User: An arginine sits on a strand of my target, a YlxR domain-containing protein from Propionibacteriales. What suits the surface around it?

Target: MDSLLGDTRHEDGPVRTCVGCRQRATKRELLRVVARSDSDDQDASWSVEPDPTGSAAGRGAHLHPTDTCLALAERSRAFARALRHDVRGRGVLRLDRLREHLAARTTTN

Starting nanobody: QVQLQESGGGLVQAGGSLRLSCAASGSDISESVVTWYRQAPGKQREWVATMLVDGEPFYASSVEGRFTLSRDNAKNTVYLQMNSLKPEDTAVYYCNLLKYVNEYWGQGTQVTVSS

Reply: The site includes target R22 and Q23 on a strand, C21, H64 and T66 in loops, and helical T68, C69, L72, R75 and S76. All structures and outcomes here are computed, not measured. Nanobody numbering is sequential, and swaps always name nanobody residues.

User: What does L52F do, in CDR2?

Reply: The starting design has no reliable pose, so L52 has no contacts to report. With the swap, the modelled interaction gets much stronger. F52 rests against target C21, R22, L72 and S76, its ring probably bridging strand and helix. This mutant becomes the working design.

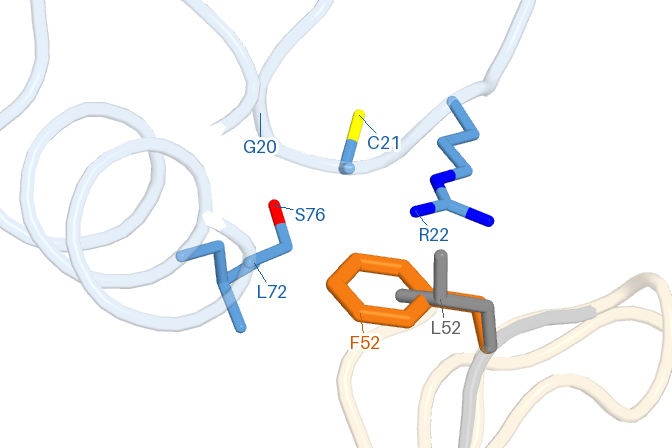
L52F near target C21, R22, L72 and S76, with the old binder overlaid on the new pose (old side chain gray, new orange, target blue). Each close-up shows one of several predicted models, with close polar atoms joined by dashes; the description keeps to bonds found in a majority of the models.

User: And F58L, also in CDR2?

Reply: F58 lies against target S76. Leucine strengthens the modelled interaction and is kept. It touches both R75 and S76, while nanobody F52 gives up C21 and S76. A smaller, flexible side chain may fit the helix better.

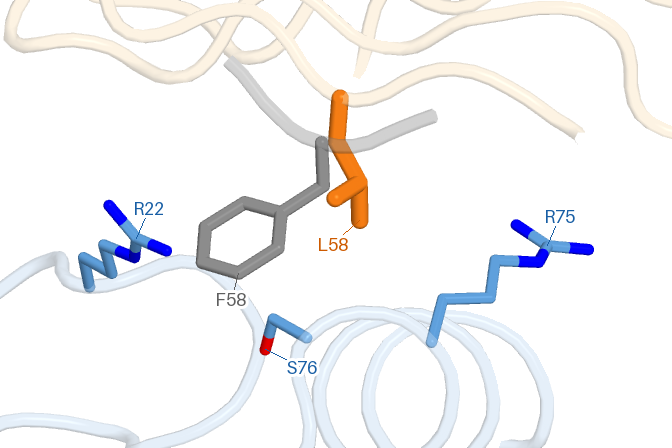
F58L beside target R22, R75 and S76.

User: What about L98G, in CDR3?

Reply: L98 contacts target T68. The modelled interaction becomes far weaker. Glycine forms a backbone hydrogen bond to target Q23, but that apparently cannot replace a nonpolar side chain against the helix.

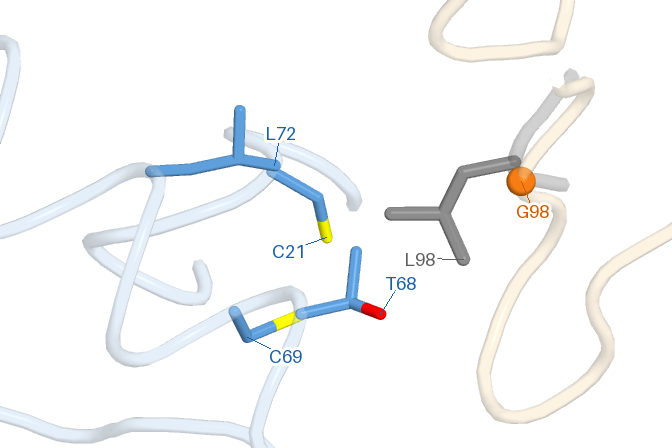
L98G with target C21, T68, C69 and L72.

User: How does D54N fare?

Reply: D54, in CDR2, forms a salt bridge with target R22. The modelled interaction is essentially unchanged, so aspartate stays. Asparagine makes no lasting contact, suggesting the bridge is dispensable, perhaps because nanobody E56 also pairs with R22.

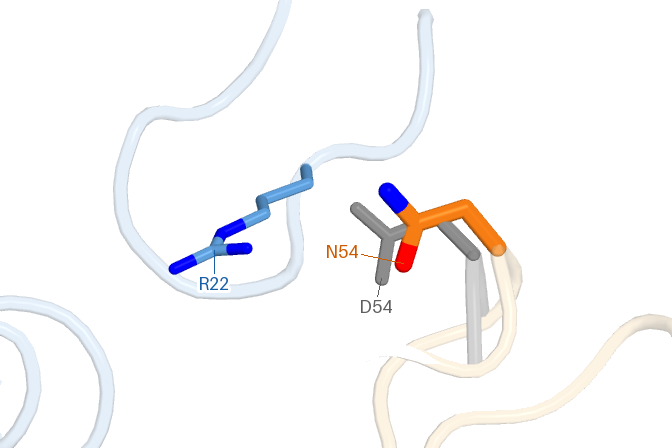
D54N beside target R22.

User: And D54Y?

Reply: This replaces the same partner of R22, and the modelled interaction weakens. Y54 makes a backbone hydrogen bond to R22, but nanobody E56 loses its salt bridge and V33 leaves target L72. Since asparagine is tolerated, bulk is a likelier cause than lost charge.

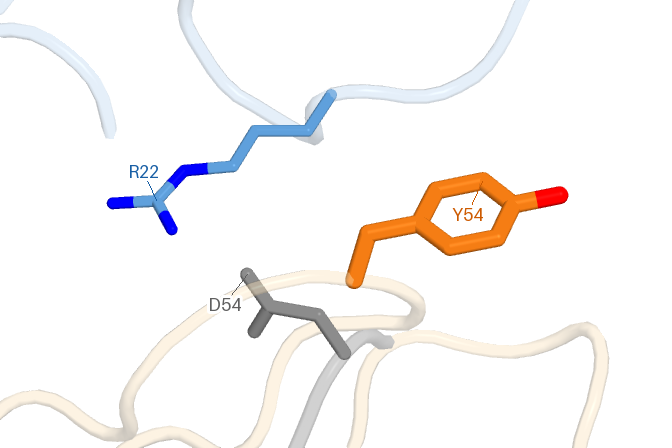
D54Y beside target R22.

User: What happens with F52V?

Reply: In the working design, F52 leans on target R22 and L72. Valine leaves the modelled interaction much weaker, with no dependable pose. It is probably too short to span those residues.

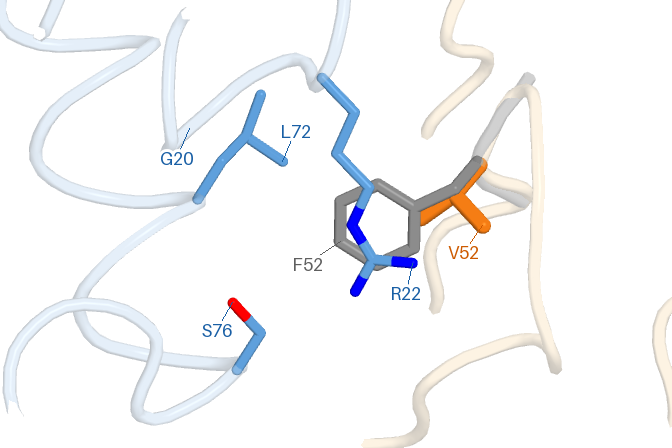
F52V overlaid on the earlier design's pose, near target R22, L72 and S76.

User: How about L98F?

Reply: A ring replaces the leucine touching target T68. The modelled interaction holds level, so leucine stays. F98 reaches C21, T68 and C69, and its backbone hydrogen-bonds to Q23. Nanobody Y100 gains target H64 and T66, but V101 loses H64 and E103 loses T68. Gains and losses may cancel.

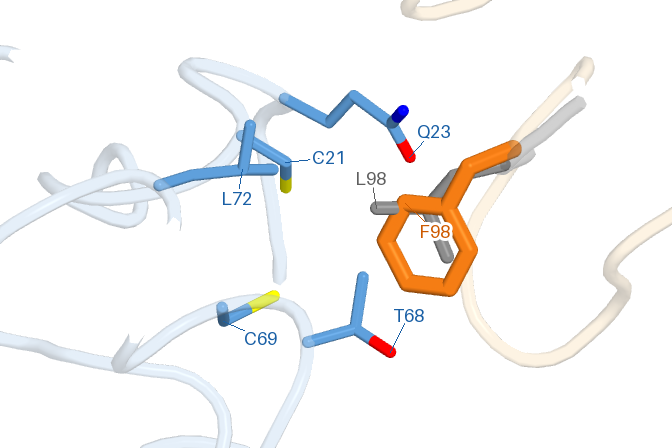
L98F among target C21, Q23, T68, C69 and L72.

User: What does F52I give?

Reply: The ring against target R22 and L72 goes, and the modelled interaction weakens sharply. No reliable pose emerges. Like valine, isoleucine branches next to the backbone, which may be the wrong shape here.

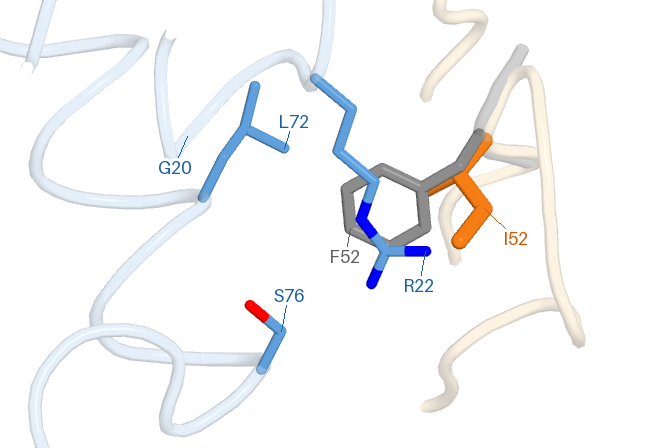
F52I overlaid on the earlier design's pose, near target R22, L72 and S76.

User: And F52L?

Reply: This restores the original residue where F52 meets target R22 and L72, now with L58 present. The modelled interaction is weaker, though a pose survives. L52 keeps R22 but misses L72; nanobody D54 settles against R22, and E103 stops packing against target T68. Leucine seems to cover only part of the ring's footprint.

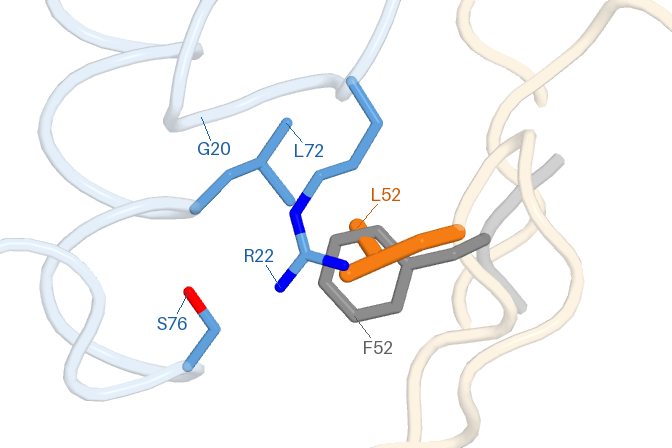
L52 in the F52L mutant, with target R22, L72 and S76.

User: What about F52Y?

Reply: A hydroxyl joins the ring lying on target R22 and L72. Little changes in the modelled interaction, and phenylalanine stays. Y52 keeps both contacts and hydrogen-bonds to the L72 backbone. The ring appears to be what matters.

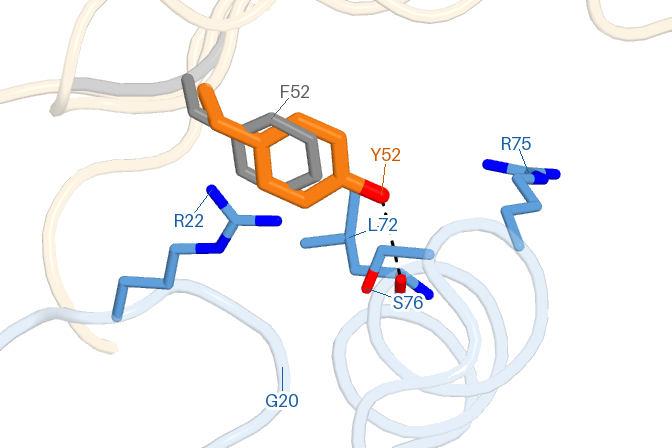
F52Y with target R22, L72, R75 and S76.

User: How does L98N do?

Reply: An amide replaces the leucine against target T68, and the modelled interaction gets weaker. N98 still touches T68, and nanobody F52 gains target S76, but E103 no longer packs against T68. With size roughly preserved, polarity is the likely problem.

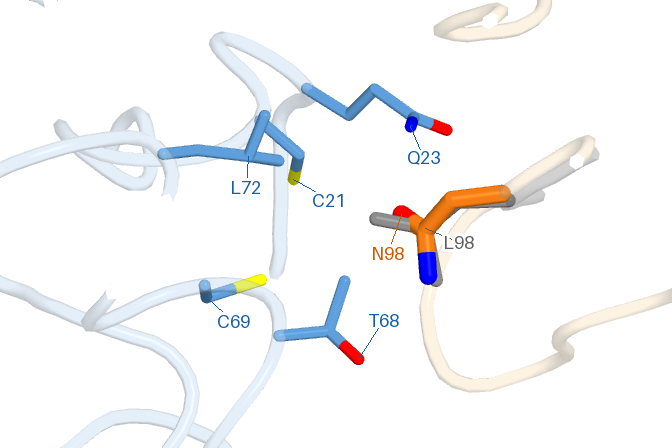
L98N among target C21, Q23, T68, C69 and L72.

User: And K99R, in CDR3?

Reply: K99 only grazes target Q23. The modelled interaction stays about the same, so lysine remains. Arginine merely brushes Q23 too, suggesting a peripheral position.

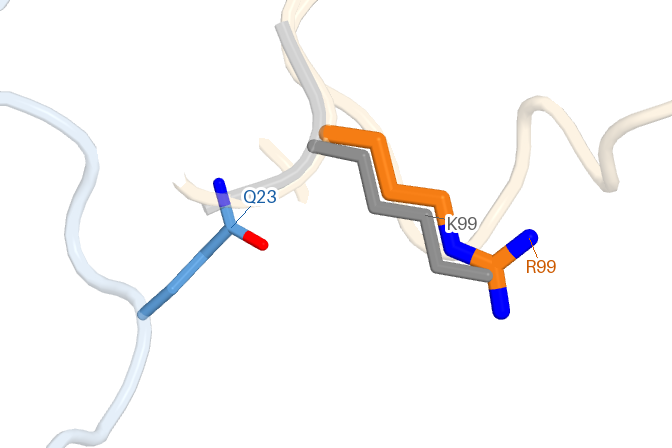
K99R beside target Q23.

User: What does V101R do?

Reply: V101, in CDR3, rests on target H64. There is no real shift in the modelled interaction, and valine stays. Arginine also lies against H64, perhaps using its hydrocarbon stem as valine uses its methyls.

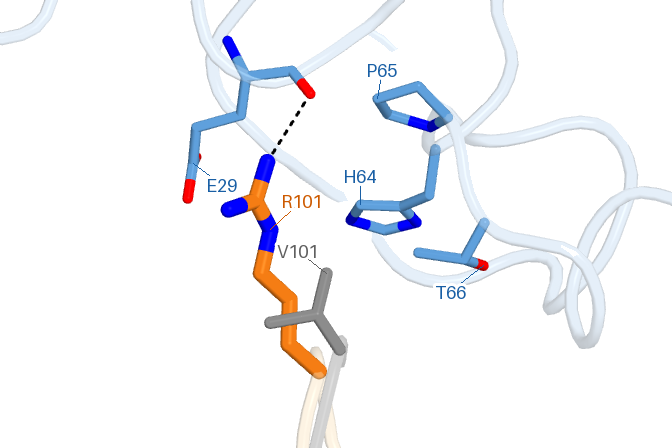
V101R near target E29, H64, P65 and T66.

User: How about Y100G?

Reply: Y100, in CDR3, makes only glancing contact with target Q23 and R24. The modelled interaction gets stronger, and this mutant becomes the working design. G100 forms a backbone hydrogen bond to Q23, and nanobody V101 gains target T66, although V33 loses L72. Shedding a little-used ring may let the loop settle closer.

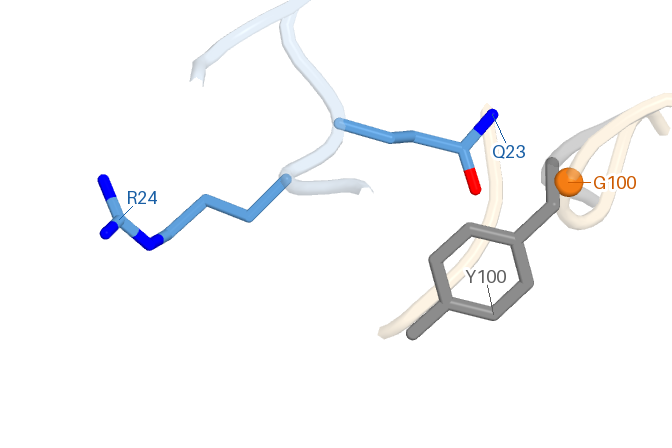
Y100G beside target Q23 and R24.

User: What happens with L98H?

Reply: L98 still sits on target T68. Histidine weakens the modelled interaction. It touches C21 and T68 and makes a backbone hydrogen bond to Q23, while nanobody V101 loses target H64. Phenylalanine is tolerated in the earlier design, so polarity seems a likelier fault than the ring shape.

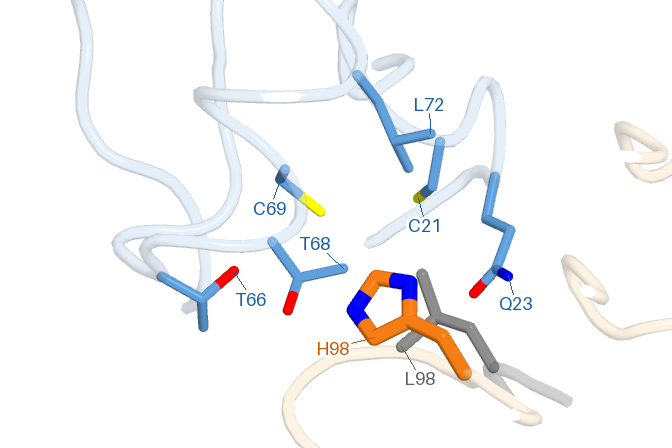
L98H among target C21, Q23, T68, C69 and L72.

User: And V33Y, in CDR1?

Reply: V33 nestles against target C21 and Q23. The modelled interaction turns far weaker, and no trustworthy pose remains. Tyrosine is probably too large for the space.

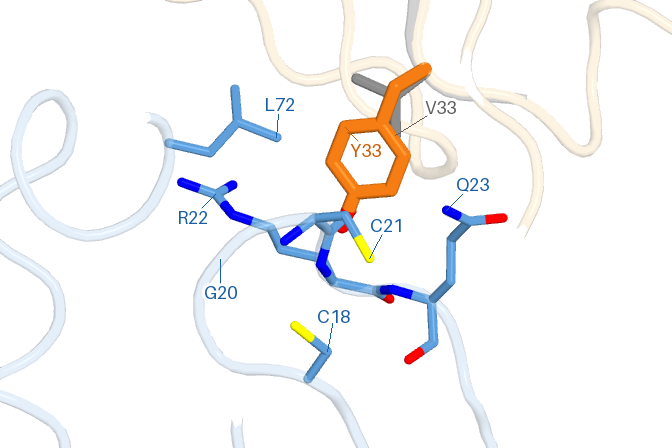
V33Y overlaid on the earlier design's pose, near target C21, R22, Q23 and L72.

User: What about G100S?

Reply: G100 hydrogen-bonds to target Q23 through its backbone. The modelled interaction holds steady, so glycine stays. Serine keeps that bond, while target L72 gains contact with nanobody V33 and loses it with T50. Smallness seems to matter more than glycine's particular flexibility.

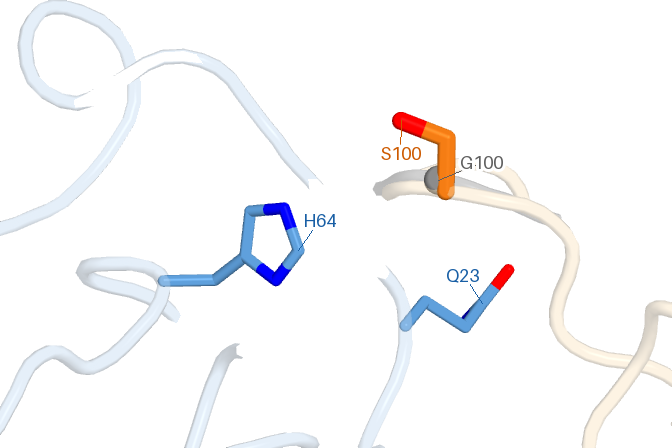
G100S near target Q23 and H64.

User: Which design comes out best overall?

Reply: The one carrying L52F, F58L and Y100G. Its modelled interaction is much stronger than the starting design's, and its interface is confidently predicted.

Final nanobody: QVQLQESGGGLVQAGGSLRLSCAASGSDISESVVTWYRQAPGKQREWVATMFVDGEPLYASSVEGRFTLSRDNAKNTVYLQMNSLKPEDTAVYYCNLLKGVNEYWGQGTQVTVSS

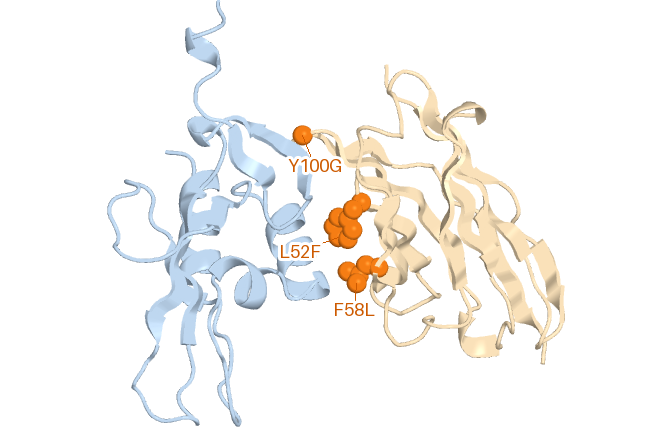
The final complex, with the target pale blue, the nanobody pale orange and the changed side chains as orange spheres.

User: So what does this target want from a binder?

Reply: The predictions favor an aromatic ring, phenylalanine or tyrosine, at nanobody position 52, spanning target R22 and L72. They prefer leucine to phenylalanine at 58, against R75 and S76. Position 98 calls for a sizeable nonpolar side chain against T68, and 100 for glycine or serine, with the backbone bonding to Q23. Compact V33 suits C21 and Q23.

Nanobody W47 on target R75, T50 on L72, V53 and E56 on R22, and E103 on T68 also contribute contacts, though no swap tests them. Position 101, by H64, accepts arginine, as does 99, and 54 can do without its charge.

The predictions argue against aliphatic residues at 52, especially valine and isoleucine, against glycine, asparagine or histidine at 98, and against tyrosine at 33, 54 or 100. An added hydrogen bond alone does not ensure stronger predicted binding.